Nanobody design against a phage terminase small subunit

A phenylalanine on a loop, flanked by a glycine and a glutamate, marked this site on the P27 family phage terminase small subunit from an unclassified Pseudarthrobacter. Nearby helices supplied further hydrophobic side chains and several charged ones. All structures and binding outcomes here were computed, and none was measured.

Target, possibly one domain of the protein: MTKVRAPSGLNARGKAFWALITEGFELDSAELEVLKEACRTLDEIDALKAAADEHGPMVKGSTGQLVVNPALLEVRQARAAFERMVKALALPSEDDEHQTAAERSISEDASKAAQARWGKRASGG

Starting nanobody: DVQLQASGGGSVQAGGSLRLSCVASQNLFEFVVTGWYRQVPGSQRERVALIFRKKINYAGSVEGRFTISRDNAKNSIYLQMNNLKPEDSAVYYCRATDDDDYWGQGTQVTVSS

Predicted structure:
């Protein structure tokens, strides 16, 4: 499989994920653009986790009171975005969508999937 | 945290078969990539087989002999290894990846000639 060059500006986690996907699987150009954004999002998540680890779950607010560390809130949003992007990599094919029903043990009514789709996570992200 | 526990290793003569299992503490289908790697002491872990949604990739050295599968009801992935060769001897690790990267603790496979 021909190795696809990683986008510039990725850090360690983004580069590792890019390599994991592109070395094992073939992606078209639209999928590669989604992968690029997913890899950048992973790097953002790492940076936010590092900030949260350094300062802890509570930090001083503008008046000295303890408030939830904003980095923790941002991590949750970034994870939701990453999840949406990687699902797009796995789903967009018309044939895969019709075949996705064969994955019923995976995402059917047990995951509260609406017939318009994916119910387990807030797919409206 | 996610916990992955690999099992099913053992000793077998060349030409034999083994089936590895990896059970996860949460639903495996929620991970972007799941699969198996192996490592011989002194070497880097090498890819054996990966699942990315419906797509499966095998290392060339095992294609046609190994089969990866996933059973979401049992929250497990498996590696059926047939026609084993001495060069397949290694510690086999399962892996699951989402925004973090998780590894099982490994199971030894030893193939004697």
């Amino acid at each position: 499989m021909t190795k696809v060059r990683a986008p510039s500006g990725l850090n360690a986690r983004g580069k590792a994920f890019w390599a994991l996907i592109t070395e094992g699987f073939e992606l078209d150009s639209a999928e590669l653009e989604v992968l690029k954004e997913a890899c950048r999002t992973l790097d953002e998540i790492d940076a936010l986790k590092a900030a949260a680890d350094e300062h802890g779950p509570m930090v001083k607010g503008s008046t000295g009171q303890l408030v939830v560390n904003p980095a923790l809130l941002e991590v949750r949003q970034a994870r939701a975005a990453f999840e949406r992007m990687v699902k797009a990599l796995a789903l967009p094919s018309e044939d895969d969508e019709h075949q996705t029903a064969a994955e019923r043990s995976i995402s059917e009514d047990a995951s509260k999937a609406a017939q318009a789709r994916w119910g387990k996570r807030a797919s409206g992200g | 945290d996610v916990q992955l526990q690999a099992s099913g290793g053992g000793s077998v003569q060349a030409g034999g078969s083994l089936r590895l299992s990896c059970v996860a503490s949460q639903n495996l289908f929620e991970f972007v990539v799941t699969g198996w790697y192996r490592q011989v002491p002194g070497s880097q872990r090498e890819r054996v087989a990966l699942i990315f949604r419906k797509k499966i990739n095998y290392a060339g050295s095992v294609e046609g002999r190994f089969t990866i599968s996933r059973d979401n009801a049992k929250n497990s992935i498996y590696l059926q290894m047939n026609n084993l060769k001495p060069e397949d001897s290694a510690v086999y690790y399962c892996r699951a990846t989402d925004d973090d990267d998780y590894w099982g603790q490994g199971t030894q496979v030893t193939v004697s000639s």

Numbering ran sequentially along each chain, without an antibody scheme. Initially, the binder's CDR2 covered the target's loop phenylalanine, Phe25, while CDR1 and CDR3 lay against target Phe17, Leu20 and Phe82. Each variant carried binder mutations made on the current lead, the best design so far, and was compared with it.

1. Val32→Leu + Arg95→Lys ranked worse than the starting design. In CDR1, Val32 had rested on target Phe17, Phe82 and Val86, and in CDR3, Arg95 had lain against target Leu20. The variant could not be placed reliably, so neither conservative exchange could be singled out.

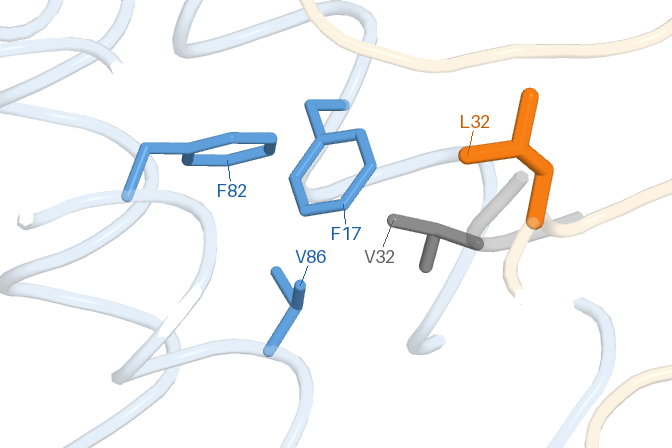
Val32→Leu overlaid on the earlier pose near target Phe17, Phe82 and Val86, with the old side chain gray, the new one orange and target residues blue. In every panel, a dashed line is a polar contact in that particular model; the discussion ignores those that don't recur across predictions.

2. Leu50→Pro + Arg53→Gly + Asp98→Gly underperformed in silico. The first two mutations left CDR2 only grazing target Phe25 and Ala90, and the third lost a backbone hydrogen bond to target Arg13. The binder shifted, and its salt bridges to target Lys49 broke. New contact between binder Lys54 and target Pro92 apparently did not compensate.

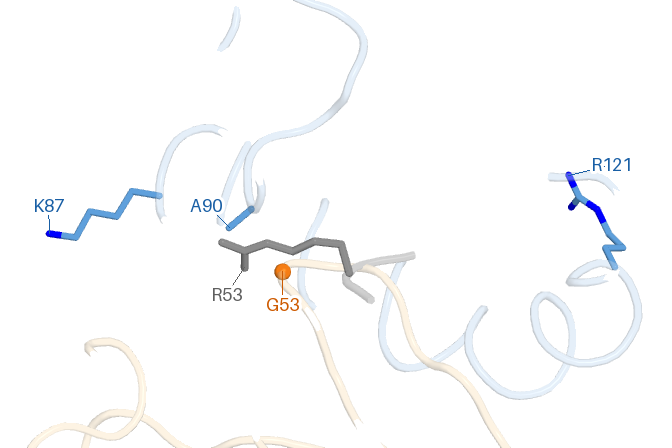
Arg53→Gly beside target Lys87, Ala90 and Arg121.

3. Phe29→Tyr + Leu50→Thr + Phe52→Gly + Asp99→His was far inferior by the score, with no dependable pose. Leu50 and Phe52 had both covered target Phe25, so shrinking them plausibly stripped that ring of hydrophobic partners. Asp99 had also formed salt bridges with target Lys49 and Arg79, whereas Phe29 had made no lasting contact.

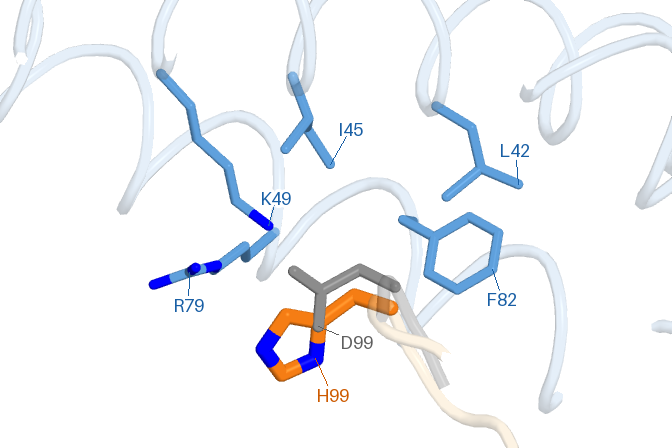
Asp99→His overlaid on the earlier pose near target Lys49, Arg79 and Phe82.

4. Lys55→Arg + Asp99→Tyr ranked better and became the current lead. Arg55 kept lysine's contact with target Phe25 and added a hydrogen bond to the target's Glu26 backbone and a salt bridge with its Glu31, interactions suited to arginine's long reach and multiple donors. Tyr99 gave up the aspartate's salt bridges but lay against target Arg79, Phe82 and Glu83, with a backbone hydrogen bond to target Arg13. Binder Val32 lost its packing, while Phe31 reached target Lys87. Either mutation could have driven the gain.

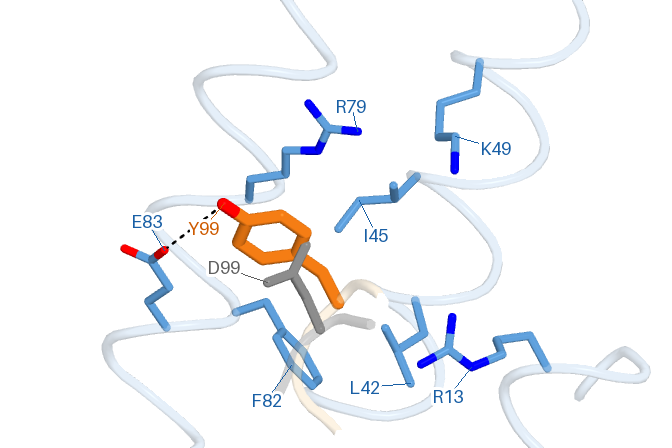
Asp99→Tyr among target Arg13, Lys49, Arg79, Phe82 and Glu83.

5. For Val33→Ser + Tyr99→Asn + Asp101→Asn, the predicted effect was strongly negative, and no reliable pose emerged. Val33 had touched target Leu20 and Ile21, and Tyr99 had covered target Phe82. Small polar replacements probably suited these greasy surfaces poorly. Asp101 had only brushed target Arg13.

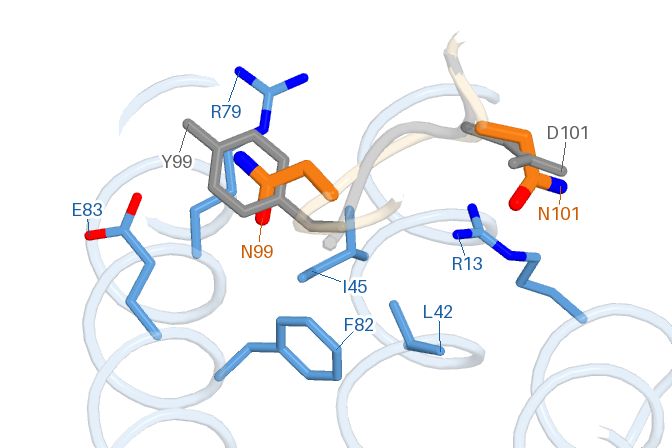
Tyr99→Asn and Asp101→Asn overlaid on the earlier pose near target Arg13, Arg79 and Phe82.

6. Phe31→Trp + Leu50→Asp + Asp98→Tyr + Tyr99→Phe was computed to be highly unfavorable, and its placement was uncertain. One likely cost was a carboxylate where Leu50 had met target Leu20 and Phe25, since burying an unpaired charge is expensive. The aromatic replacements could also have disturbed contacts with target Lys87, Arg13 and Phe82.

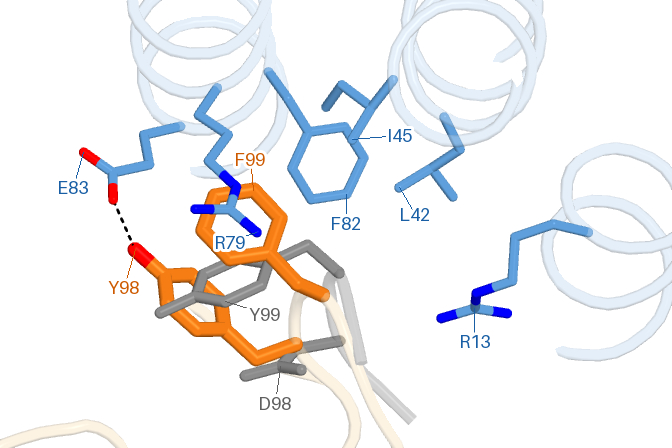
Tyr99→Phe and Asp98→Tyr near target Arg13, Arg79, Phe82 and Glu83.

7. Asn57→Trp + Thr97→Glu ranked far worse, again without a trustworthy pose. Asn57 had hydrogen-bonded to the backbone of target Gly24, a close approach that an indole might not fit. Thr97 had sat on target Phe17 and Leu20, which offered a glutamate no countercharge.

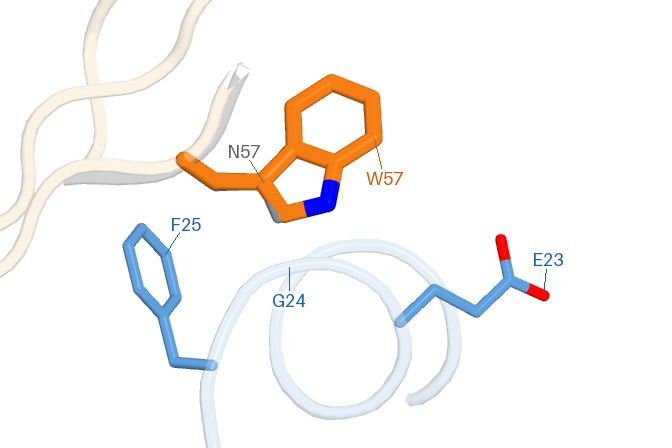
Asn57→Trp overlaid on the earlier pose beside target Glu23, Gly24 and Phe25.

8. Phe52→Tyr + Lys54→Arg was inferior by the score. Tyr52 retained target Phe25 and Leu89 but lost target Val86 and Ala90, perhaps because its hydroxyl fitted poorly among nonpolar groups. Arg54 merely brushed target Pro92, and binder Tyr99 lost its hydrogen bond to target Arg13.

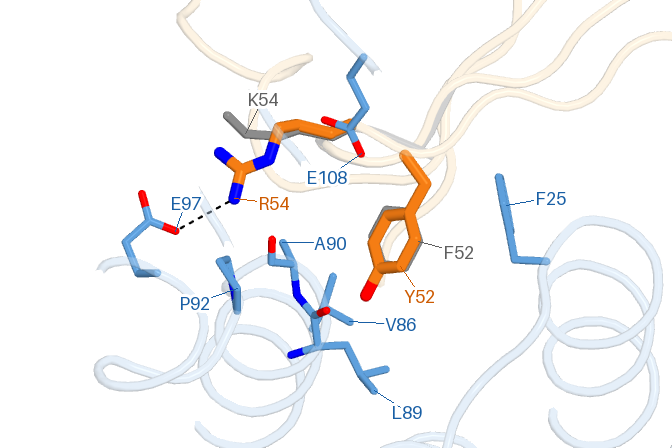
Phe52→Tyr and Lys54→Arg near target Phe25, Val86, Leu89, Ala90 and Pro92, with the old binder overlaid on the new pose.

9. Val33→Leu + Leu50→Tyr + Ile51→Leu + Asp100→Ala underperformed by a wide margin in silico. Leu33 newly reached target Phe25 and Tyr50 reached target Gly24, while positions 51 and 100 remained peripheral. The added contacts did not explain the loss, although the shifted pose suggested that the larger side chains displaced the binder.

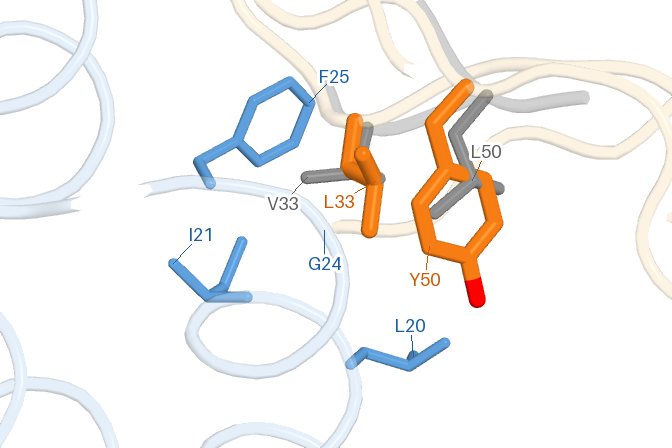
Leu50→Tyr and Val33→Leu against target Leu20, Ile21, Gly24 and Phe25.

10. Tyr99→Val + Asp101→Ala ranked about level with the current lead and was not kept. Val99 preserved the backbone hydrogen bond to target Arg13 and the packing on target Arg79 and Phe82, trading target Glu83 for Leu42 and Ile45. Ala101 lay clear of the target, and binder Asp100 gained a salt bridge with target Arg79. An aromatic ring thus seemed dispensable at position 99.

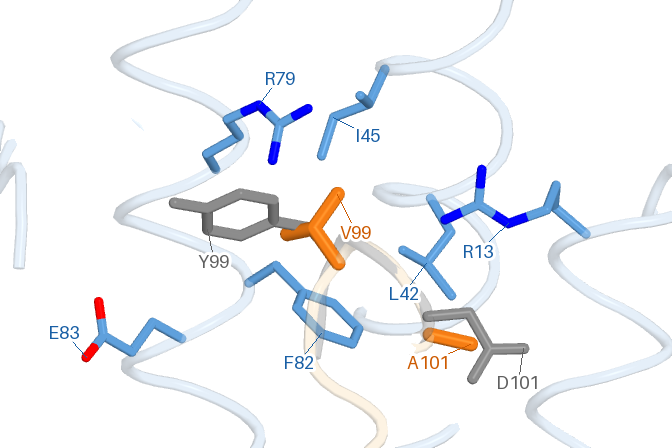
Tyr99→Val and Asp101→Ala near target Arg13, Leu42, Ile45, Arg79 and Phe82.

11. Phe52→Leu + Lys54→Glu + Asn57→Ser + Asp100→Gly outperformed the current lead in silico and replaced it. Leu52 settled on target Ile21 and Phe25, leaving target Val86, Leu89 and Ala90. Ser57 kept the hydrogen bond to target Gly24 and touched Phe25, while Gly100 made a backbone hydrogen bond to target Arg13. The binder shifted, returning its Val32 to target Phe17, Phe82 and Val86. This repacking may have outweighed the repulsion between Glu54 and target Glu103, but no mutation was tested alone.

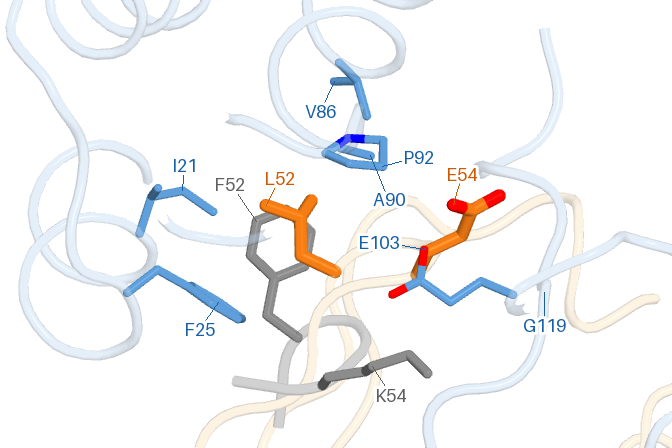
Phe52→Leu and Lys54→Glu near target Ile21, Phe25, Val86, Ala90 and Glu103.

12. The predicted effect of Phe31→Tyr + Ile51→Glu + Thr97→Ile was roughly neutral, so the current lead stood. Ile97 occupied threonine's place on target Phe17 and Leu20, while positions 31 and 51 still made little or no contact. As the pose moved, binder Leu52 gained target Leu89 and binder Val32 lost target Phe17 and Phe82, changes that may have cancelled.

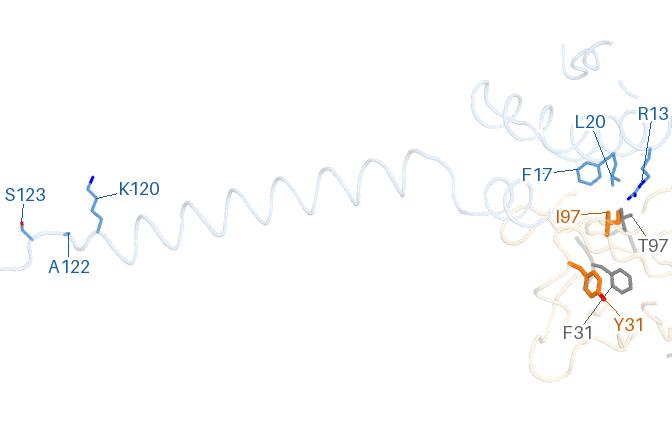
Thr97→Ile and Phe31→Tyr, with target Arg13, Phe17 and Leu20 among the residues drawn.

13. Val32→Leu + Thr97→Val + Asp98→Asn was superior by the score and was carried forward. In a shifted pose, Leu32 left target Phe17 and spread across target Phe82, Glu83, Val86 and Lys87. Val97 stayed on target Phe17 and Leu20, offering a methyl in place of threonine's hydroxyl. Asn98 shed a negative charge and the backbone hydrogen bond to target Arg13. Val32→Leu had also appeared in variant 1, so that loss probably reflected Arg95→Lys or the different background.

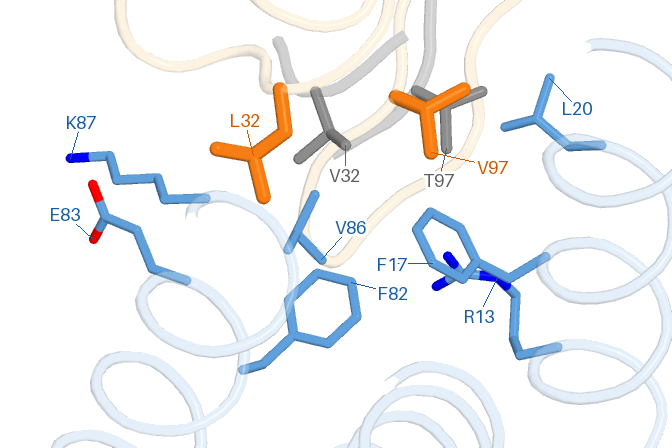
Val32→Leu and Thr97→Val near target Phe17, Leu20, Phe82, Glu83, Val86 and Lys87.

14. Phe29→Glu + Glu30→Asp was computed to be unfavorable. Neither CDR1 position touched the target consistently before or after, so the contacts offered no explanation. An effect on loop shape or overall charge was possible.

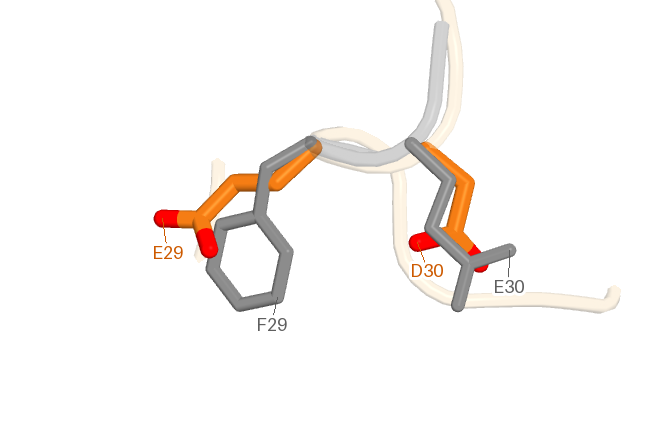
Phe29→Glu and Glu30→Asp, with no target residue close enough to draw.

15. Leu52→Ser + Arg55→Lys + Arg95→Tyr + Tyr99→Phe ranked far worse and could not be positioned with confidence. Leu52 had covered target Phe25, Arg95 target Leu20, and Tyr99 target Arg79. Arg55 had linked target Glu31 with the backbones of target Glu26 and Leu89, a network that lysine might not sustain. Several supports changed together, so the cause remained unresolved.

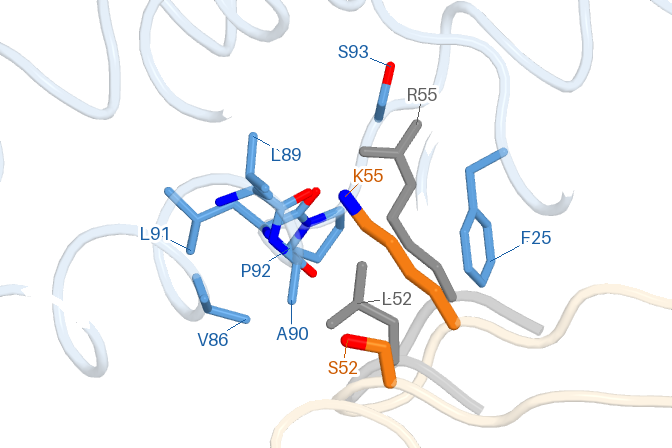
Arg55→Lys and Leu52→Ser overlaid on the earlier pose near target Phe25, Val86, Leu89 and Ala90.

16. Leu28→Ile + Thr34→Leu was about equal by the score and was not adopted. Both CDR1 positions stayed off the interface, and binder Leu52 regained contact with target Ile21 without evident benefit.

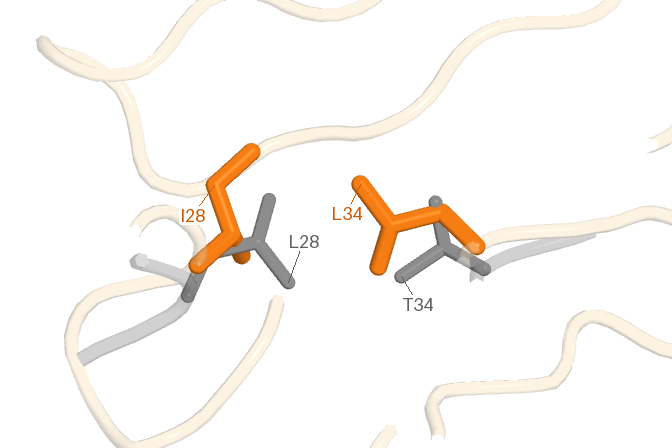
Leu28→Ile and Thr34→Leu, with no target residue near enough to show.

Variant 13 was the overall best, combining its own mutations with those of variants 4 and 11. It ranked far better than the start, although its predicted interface was only moderately confident.

Final nanobody: DVQLQASGGGSVQAGGSLRLSCVASQNLFEFLVTGWYRQVPGSQRERVALILRERISYAGSVEGRFTISRDNAKNSIYLQMNNLKPEDSAVYYCRAVNYGDYWGQGTQVTVSS

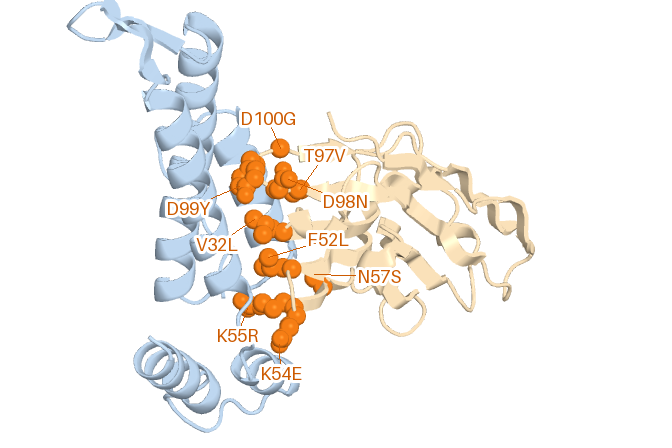
The final complex, with the target pale blue, the binder pale orange and side chains that differ from the start as orange spheres.

The predictions favored moderately sized hydrophobic side chains on the target's nonpolar surface: binder Leu50 and Leu52 on Phe25, Val33 and Val97 toward Leu20 and Phe17, and Leu32 on Phe82 and Val86. Around these, they favored binder Arg55 reaching target Glu31 and nearby backbone, a small hydrogen-bonding residue at 57 facing target Gly24, and Arg95 retained against target Leu20. Tyrosine or valine served at position 99, packing on target Arg79 with a backbone hydrogen bond to target Arg13, and the starting salt bridges there appeared dispensable.

The predictions disfavored variants with acids at 50 or 97, glycine or serine at 52, serine at 33, or bulky rings at 50 or 57. Because every variant combined mutations, these preferences remained inferences about individual positions.